# Tuning an antibody against an EVE domain

The surface this antibody covered was a short stretch of beta strand, edged by a helix and by loops rich in aspartate and glutamate. It belonged to an EVE domain-containing protein from Chlorobiales, and the sequence shown may be just one domain of that protein. Every structure and binding effect here came from computational prediction, and none was measured.

Target: MNFFLLKTEPDDYNIDALARDGETLWDGVENALALKHLRAVKKGDKCFIYHTGKEKRIVGLAEAVADASNEKDATCQLKFLEKFATPLSLAEMKNIDVFQAFELLRLPRLSVMPVPAAIVQEILKRVR

Starting antibody Fv: VH: EVKLVESGGGLVKPGGSLKLSCAASGFDIILMKTSWVRQTPEKRLEWVATIERGDSEVYSLDSVKGRFTFFRDNARNTLYLQMSSLRSEDTAMYFCSRRSLLNRIHYWGQGTLVTVSS VL: DVLMTQTPLSLPVGLGDQASISCRSSQSLLSSNGKSYLEWYLQKPGQSPKLLIYKVSNRASGVPDRFSGSGSGTDFTLKISRVEAEDLGVYYCFQLTHNHQTFGGGTKLEIK

This is the structural model for those sequences.
């Protein structure tokens, strides 16, 4: 089981919308590296939801209910798991050593990325 | 691959009825909202309705309320538009469409032609 | 309803020319979240409309950078910096800021 991080503009689709919907299809990803990461998502993998724009924070967790499609326009069906009581901001992460290698900080335009186990543990410690 | 295929168009007299279908593939119709859009012979585009995901809440043009009914068949992954009390101004090419979650893509079917004429 | 008025109705151009299409709304398209939900579509004969621009100025998937959108409030513009043959067709603006979504009347881009 692996963890990923998925970015969304909260004014267009946010964690509260995902909670109300229960499930959604995550599509519209175009960047080649983001698509490569999305295609690697397997049933049961977890996805952090990150709000971009002015928020810039990790706000919740979803789960892949099937393997991501391996098509040109890769997609993933996600179900809502959790909205975090204490979102973790990009600004906070920049001041914490374990996050310095995190692709979220290093590749600001990347919208889908894997989250290494050490980083997963640090995120979960701070958002719960 | 996301695809939308409309069917059921044809020639019908004023006051008549017609049922349009939109067969979807590459996604489950319950997961995403979809829309019907029509294009008149004068090439004007009109948004007709949005069918919400989940329990099929529908928001539609006032001019079609009471005459057009929208449903889903989840087992067939197909949207339906039942039209009744048809008028000449309903003559149009009818498209179903769907946006990607992240707003960069708008998927459209090829359309199906409805002609309302004496 | 929000009336969307496009000018010109027809725009003859030479290949390689710059083209500019105006769309004006009867109400502001600025949402409470500070964004405007104004889109541009191109429709070629026998085809479905294709999304070019969303949220005023963002290019949709696969759209060349010669297309640009701008504007605010009630006044919006689509520009094509160097028209190519594949750019010919009818352009529509579309607003979805307001509940009843509405299209402009269209602008036909054609070779003079």
């Amino acid at each position: 089981m692996n963890f990923f991080l998925l970015k969304t503009e909260p004014d267009d689709y946010n964690i509260d919308a995902l909670a109300r919907d229960g499930e959604t299809l995550w599509d519209g990803v175009e960047n080649a590296l983001a698509l490569k990461h999305l295609r690697a998502v397997k049933k049961g993998d977890k996805c952090f939801i990150y709000h971009t724009g002015k928020e810039k924070r990790i706000v919740g967790l979803a789960e892949a209910v099937a393997d991501a499609s391996n098509e040109k326009d890769a997609t993933c069906q996600l179900k809502f798991l959790e909205k975090f009581a204490t979102p973790l901001s990009l600004a906070e992460m920049k001041n914490i050593d374990v996050f310095q290698a995190f692709e979220l900080l290093r590749l600001p335009r990347l919208s889908v990325m894997p989250v290494p186990a050490a980083i997963v543990q640090e995120i979960l410690k701070r958002v719960r | 691959e996301v695809k939308l295929v409309e069917s059921g168009g044809g020639l019908v007299k004023p006051g008549g009825s017609l049922k349009l279908s939109c067969a979807a593939s590459g996604f489950d119709i319950i997961l995403m909202k979809t829309s019907w859009v029509r294009q008149t012979p004068e090439k004007r585009l009109e948004w007709v309705a949005t069918i919400e995901r989940g329990d099929s809440e529908v928001y539609s043009l006032d001019s079609v309320k009471g005459r057009f009914t929208f449903f889903r068949d989840n087992a067939r992954n197909t949207l339906y538009l039942q039209m009744s009390s048809l008028r000449s101004e309903d003559t149009a090419m009818y498209f179903c469409s769907r946006r990607s979650l992240l707003n960069r893509i708008h998927y459209w079917g090829q359309g199906t032609l409805v002609t309302v004429s004496s | 309803d929000v009336l969307m008025t496009q000018t010109p109705l027809s725009l003859p151009v030479g290949l390689g020319d710059q083209a500019s299409i105006s769309c004006r709304s009867s109400q502001s398209l600025l949402s409470s979240n500070g964004k405007s939900y104004l889109e541009w579509y191109l429709q070629k004969p026998g085809q479905s409309p294709k999304l070019l621009i969303y949220k005023v100025s963002n290019r949709a998937s696969g759209v060349p950078d010669r297309f640009s959108g701008s504007g605010s409030g009630t006044d919006f513009t689509l520009k094509i910096s160097r028209v190519e043959a594949e750019d010919l067709g009818v352009y529509y603006c579309f607003q979805l800021t307001h509940n009843h979504q509405t299209f402009g009347g269209g602008t036909k881009l054609e070779i003079k």

Numbering runs sequentially along each chain instead of following an antibody scheme. Antibody residues are labeled VH or VL, and unlabeled residues belong to the target. Each mutant was built on the best design so far and compared with it.

## 1. VH F27I and VH L101V

VH Phe27, in CDR-H1, grazed Leu25. VH Leu101, in CDR-H3, rested against Tyr13 and Trp26 and made a backbone hydrogen bond to Asp27. Changing both was predicted to be deleterious.

VH Ile27 packed on Leu25 and VH Val101 kept the leucine's contacts, but VH Met32 left Leu25 and VH Arg53 lost a hydrogen bond to Thr24. The beta-branched replacements may have disturbed their neighbors.

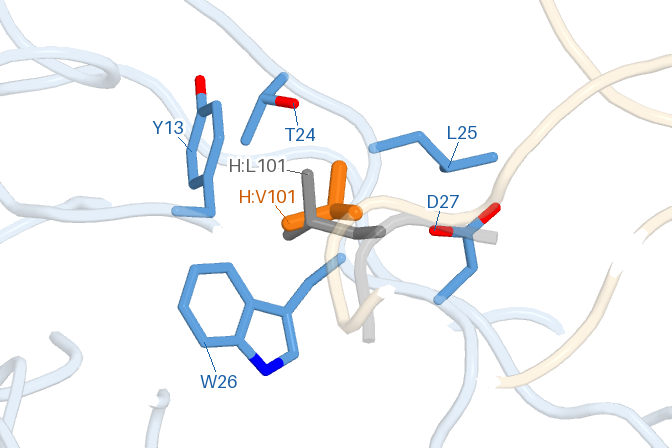
VH L101V near Tyr13, Trp26 and Asp27, with the old side chain in gray, the new one in orange and target residues in blue. Only one of the repeated predictions is pictured each time, with dashes for its possible hydrogen bonds; the text goes by what most predictions agree on, which may be fewer bonds.

## 2. VH L31K

VH Leu31, in CDR-H1, lay against Glu23 and Gln77 on the target's strands. With lysine there, predicted affinity was far lower.

VH Lys31 formed a salt bridge with Glu23, yet the Gln77 contact disappeared, as did the links from VH Met32 to Leu25 and VH Arg53 to Thr24. Nonpolar packing seemed to matter more here than an extra charge pair.

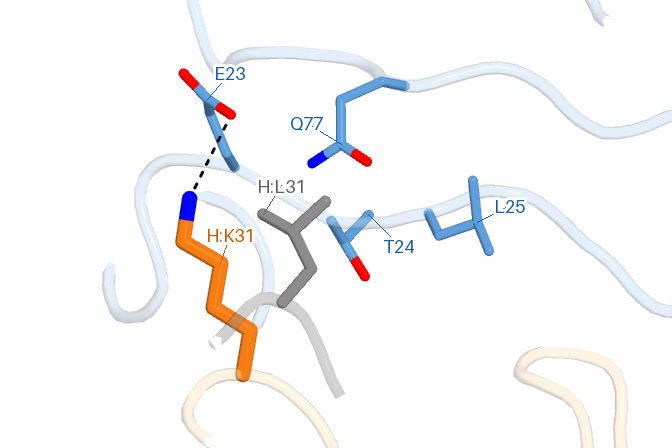
VH L31K beside Glu23, Thr24, Leu25 and Gln77.

## 3. VH I30R and VL Y37F

VH Ile30, in CDR-H1, had no steady target contact, while VL Tyr37, in CDR-L1, brushed Asp11 and Asp12. The pair gave a predicted gain and became the best design so far.

VH Arg30 reached Glu23 with a salt bridge, and VL Phe37 packed on Asp11. The arginine added a charge pair without sacrificing VH Leu31, though either mutation could have supplied the gain.

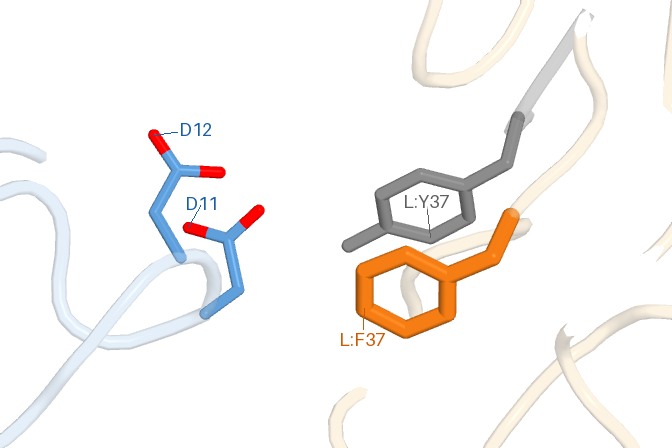
VL Y37F beside Asp11 and Asp12.

## 4. VH F27Y, VH L31N and VL S61T

VH Phe27 skimmed Leu25, VH Leu31 now packed on Thr24, Leu25 and Gln77, and VL Ser61, in CDR-L2, hydrogen-bonded to Glu30. The triple mutant ranked far lower.

VH Tyr27 still only skimmed Leu25, and VL Thr61 lost the hydrogen bond. VH Asn31 moved to Asp21 and the backbone of Glu23, while VH Arg30 and VH Met32 lost their partners. Weaker packing on the strand was a plausible cause among several.

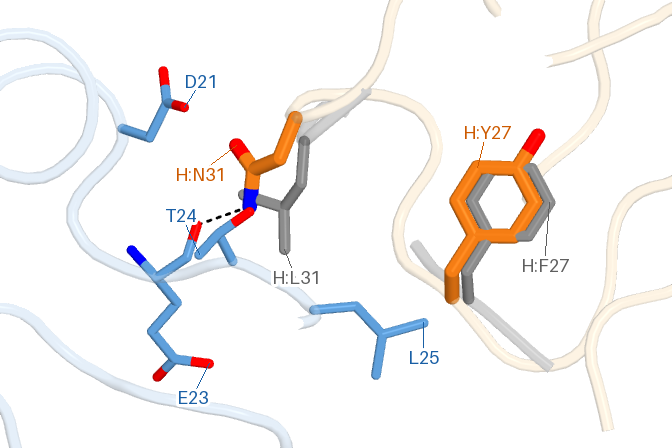
VH L31N and VH F27Y near Asp21, Glu23 and Leu25, with the old binder laid onto the new pose.

## 5. VH M32L and VH S100T

VH Met32, in CDR-H1, sat on Leu25, and VH Ser100, in CDR-H3, sat against Asp27. These conservative swaps were expected to hurt.

Both contacts survived, and VH Thr100 also touched Gly28. The salt bridge from VH Arg30 to Glu23 was lost, but the local contacts offered no clear explanation.

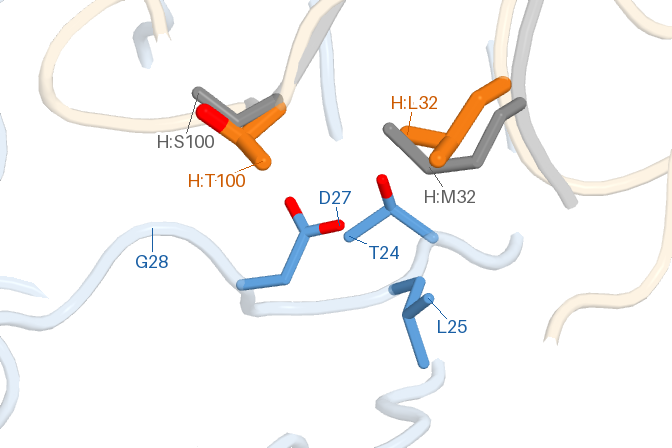
VH M32L and VH S100T near Leu25, Asp27 and Gly28.

## 6. VH L31P and VH R53Y

VH Leu31 covered Thr24, Leu25 and Gln77. VH Arg53, in CDR-H2, made a salt bridge with Asp21 on the helix and a hydrogen bond to Thr24. Replacing both brought a large predicted loss.

The mutant could not be placed reliably on the target. Proline restricts the backbone and tyrosine has no positive charge, so two neighboring anchors may have failed together.

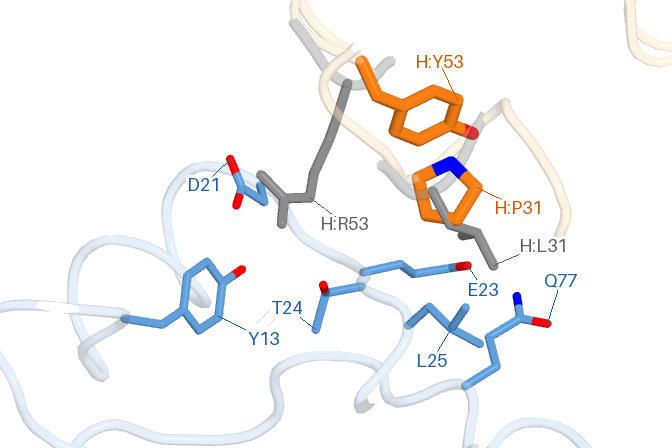
VH L31P and VH R53Y near Asp21, Thr24 and Leu25, with the mutant laid onto the earlier design's pose.

## 7. VH L31E, VH L101Q and VH R104S

VH Leu31 packed on the strands, VH Leu101 on Tyr13 and Trp26, and VH Arg104, in CDR-H3, paired with Glu30. The combination was predicted to be strongly deleterious.

The binding mode was again too uncertain to read. Making two nonpolar contacts polar while shifting the charge toward negative probably suited this acidic surface poorly.

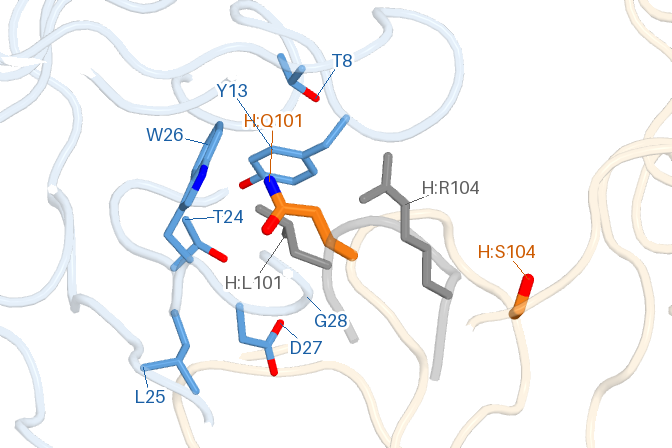
VH L101Q and VH R104S near Tyr13, Trp26 and Asp27, with the mutant laid onto the earlier design's pose.

## 8. VL K35T

VL Lys35, in CDR-L1, leaned on Asp11. Threonine was predicted to be neutral and was not kept.

The shorter side chain hardly reached Asp11, suggesting that this contact contributed little.

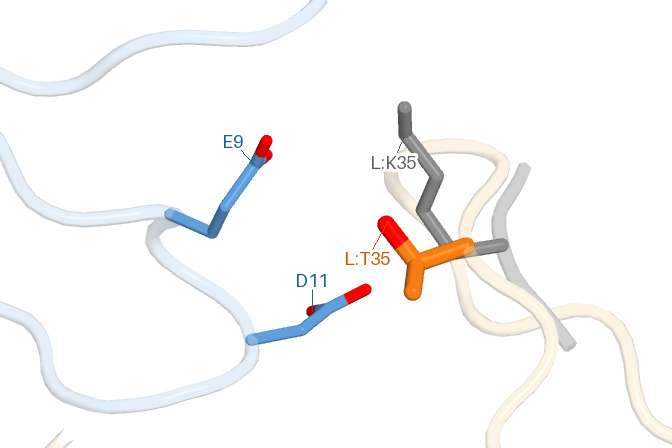
VL K35T near Glu9 and Asp11, with the old binder laid onto the new pose.

## 9. VH G54K, VH I105K and VL F37Y

Neither VH Gly54, in CDR-H2, nor VH Ile105, in CDR-H3, touched the target consistently, while VL Phe37 packed on Asp11. This mutant ranked higher and became the best design so far, with the original VL tyrosine restored.

VH Lys105 formed a salt bridge with Asp73. VH Lys54 only brushed Arg20 and Asp21, and VL Tyr37 brushed Asp11. Positive charge at previously idle positions likely complemented the surface, although no mutation was tested alone.

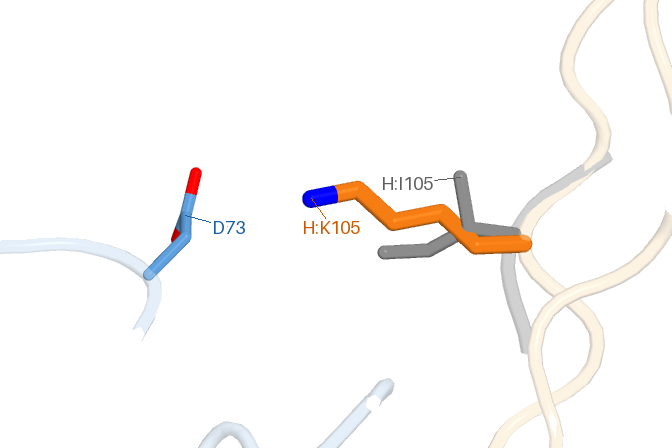
VH I105K beside Asp73.

## 10. VL Y37W

VL Tyr37 was in light contact with Asp11. Tryptophan left predicted affinity about the same, so tyrosine stayed.

The larger ring packed on Asp11, but aromatic surface against a charged loop apparently offered little.

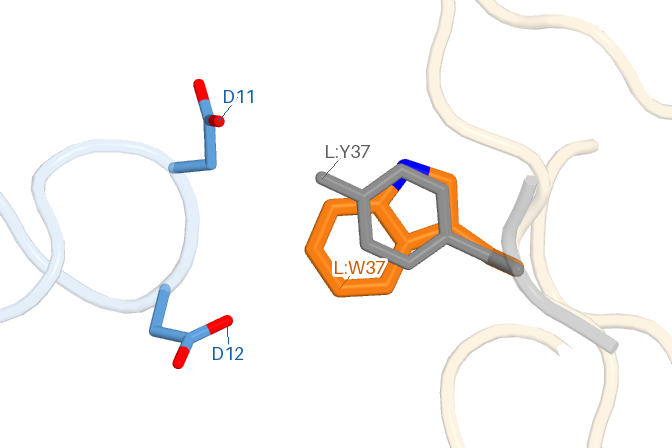
VL Y37W beside Asp11 and Asp12.

## 11. VH R98G

VH Arg98, at the base of CDR-H3, held a salt bridge with Asp27. Glycine was expected to hurt badly.

With that bridge gone, the antibody shifted. VH Leu31 and VH Met32 both left Leu25, and VH Glu1 came close to the like-charged Glu71. A new hydrogen bond from VH Ser100 to Asp27 did not compensate. The arginine probably helped position the whole interface, and glycine may also have loosened the loop.

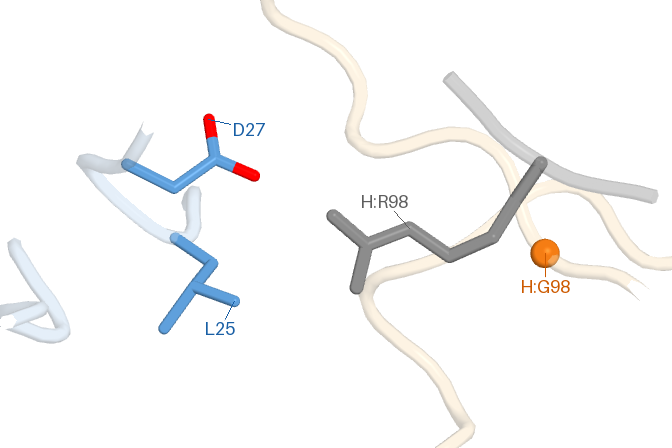
VH R98G near Leu25 and Asp27.

## 12. VH R53D

VH Arg53 packed on Asp21 and formed a salt bridge with it. Reversing its charge caused a large predicted loss.

VH Asp53 sat close to Asp21, likely turning attraction into repulsion. A hydrogen bond gained between VH Lys54 and the Asp21 backbone was not enough to offset it.

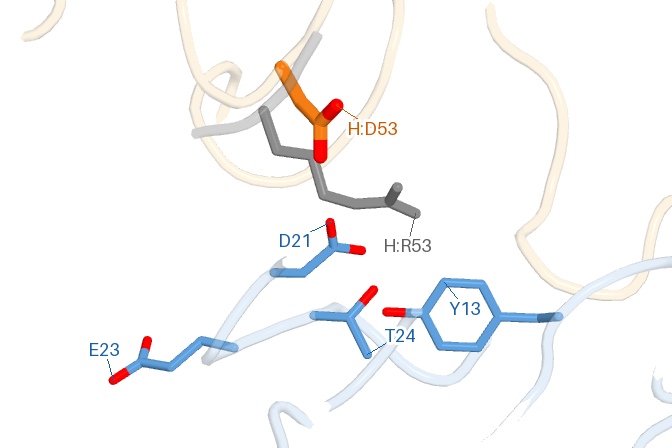
VH R53D near Tyr13, Asp21, Glu23 and Thr24.

## 13. VH L102N

VH Leu102, in CDR-H3, touched Thr8, Trp26 and Gly28 and shared a backbone hydrogen bond with Asp27. Asparagine was predicted to be beneficial and was carried forward.

VH Asn102 gave up most of those contacts but stayed against Gly28 and hydrogen-bonded to its backbone. Next door, VH Asn103 gained a hydrogen bond to Asp12, and VH Arg104 regained its salt bridge with Glu30. Glycine leaves its backbone accessible, so a small amide may have fitted better and let the loop settle.

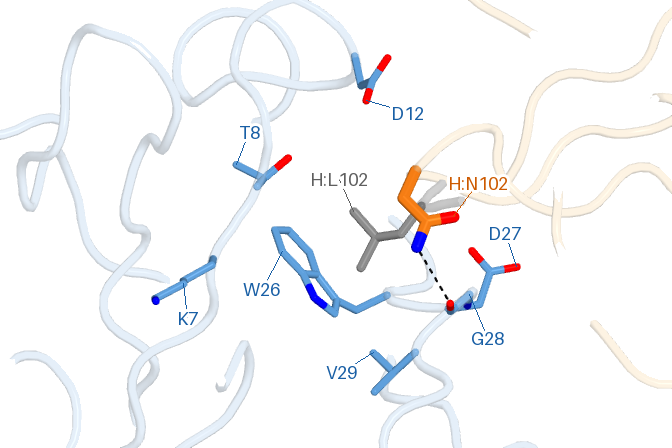
VH L102N near Thr8, Trp26, Asp27 and Gly28.

## 14. VH S100E and VH R104P

VH Ser100 lightly touched Asp27 and Gly28, and VH Arg104 paired with Glu30. Predicted affinity was much lower for the double mutant.

VH Glu100 pressed a negative charge against Asp27, and VH Pro104 made no lasting contact. The hydrogen bonds from VH Asn102 to Gly28 and VH Asn103 to Asp12 also went. Repulsion, the missing bridge and a distorted loop could all have contributed.

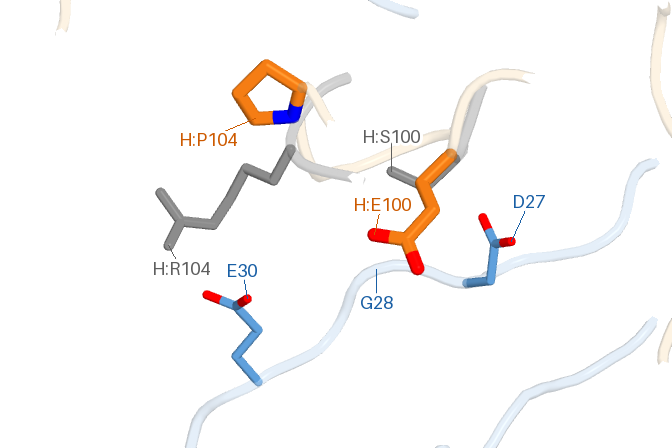
VH S100E and VH R104P near Asp27, Gly28 and Glu30.

## 15. VH N103R

VH Asn103, in CDR-H3, hydrogen-bonded to Asp12. The arginine mutant ranked about level and was not adopted.

VH Arg103 packed on Asp12 and formed a salt bridge with it. That seemed an even trade, perhaps because a long, charged side chain costs more to immobilize and strip of water.

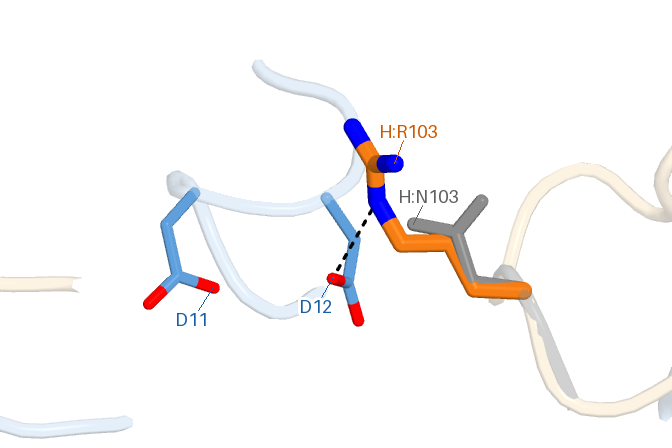
VH N103R beside Asp11 and Asp12.

## 16. VH N102L and VH K105I

VH Asn102 bonded to the Gly28 backbone, while VH Lys105 lay on Glu30 and paired with Asp73. Returning both to their starting residues was predicted to be highly deleterious.

VH Leu102 packed on Asp12, VH Ile105 lost touch with the target, and the hydrogen bonds from VH Asn103 to Asp12 and VL Tyr37 to the Asp11 backbone disappeared. This supported polar side chains here, without showing how much the lysine mattered alone.

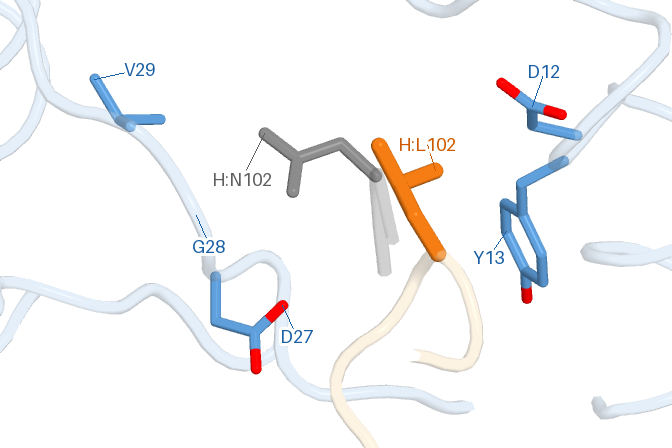
VH N102L near Asp12, Asp27 and Gly28.

## 17. VH R98L, VH R104Y and VL Y54V

VH Arg98 and VH Arg104 formed salt bridges with Asp27 and Glu30, and the framework residue VL Tyr54 grazed Asp12. Together the mutations gave a large predicted loss.

None of the new residues held a contact, and hydrogen bonds to Thr24, Asp12 and Asp11 were lost elsewhere. Removing two salt bridges was the likeliest cause, consistent with the result for VH R98G alone.

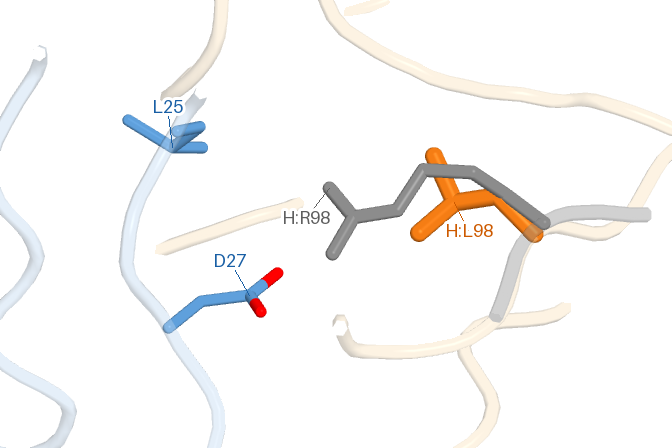
VH R98L near Leu25 and Asp27.

## What this target wants from a binder

The best design overall was mutant 13, carrying VH I30R, G54K, L102N and I105K with the original VL. It ranked far higher than the start, and its interface was predicted with confidence.

Final design: VH: EVKLVESGGGLVKPGGSLKLSCAASGFDIRLMKTSWVRQTPEKRLEWVATIERKDSEVYSLDSVKGRFTFFRDNARNTLYLQMSSLRSEDTAMYFCSRRSLNNRKHYWGQGTLVTVSS VL: DVLMTQTPLSLPVGLGDQASISCRSSQSLLSSNGKSYLEWYLQKPGQSPKLLIYKVSNRASGVPDRFSGSGSGTDFTLKISRVEAEDLGVYYCFQLTHNHQTFGGGTKLEIK

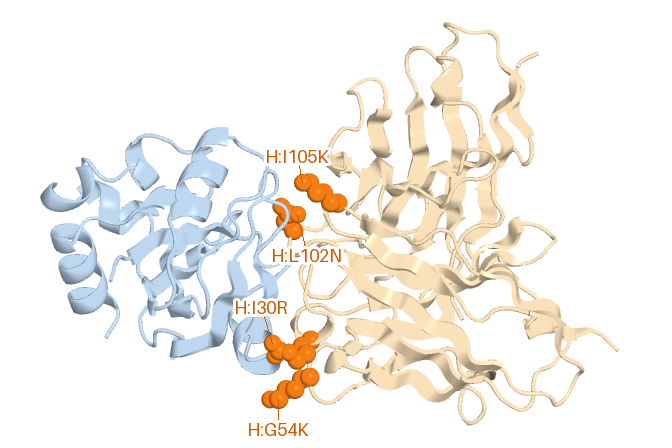
The final complex, with the target in pale blue, the binder in pale orange and side chains that differ from the start as orange spheres.

The predictions favored positive charges matched to particular acidic residues. The clearest cases were VH Arg53 at Asp21 and VH Arg98 at Asp27. VH Arg104 at Glu30 and VH Lys105 at Asp73 fitted the pattern, though they were only changed alongside other positions. VH Arg30 had no steady contact in the final model, leaving its role uncertain.

Between those charges, the predictions favored nonpolar packing, with VH Leu31 and VH Met32 on Leu25 and VH Leu101 on Tyr13 and Trp26. Every mutant that replaced VH Leu31 ranked far lower. Against the Gly28 backbone, the small, polar VH Asn102 was preferred to leucine. There was more freedom around Asp11 and Asp12, where single swaps at VL 35, VL 37 and VH 103 were predicted to be neutral.

The changes to avoid, by these predictions, were acidic side chains facing Asp21 or Asp27, removal of the anchoring arginines, and giving up the packing at VH 31, even for a new salt bridge.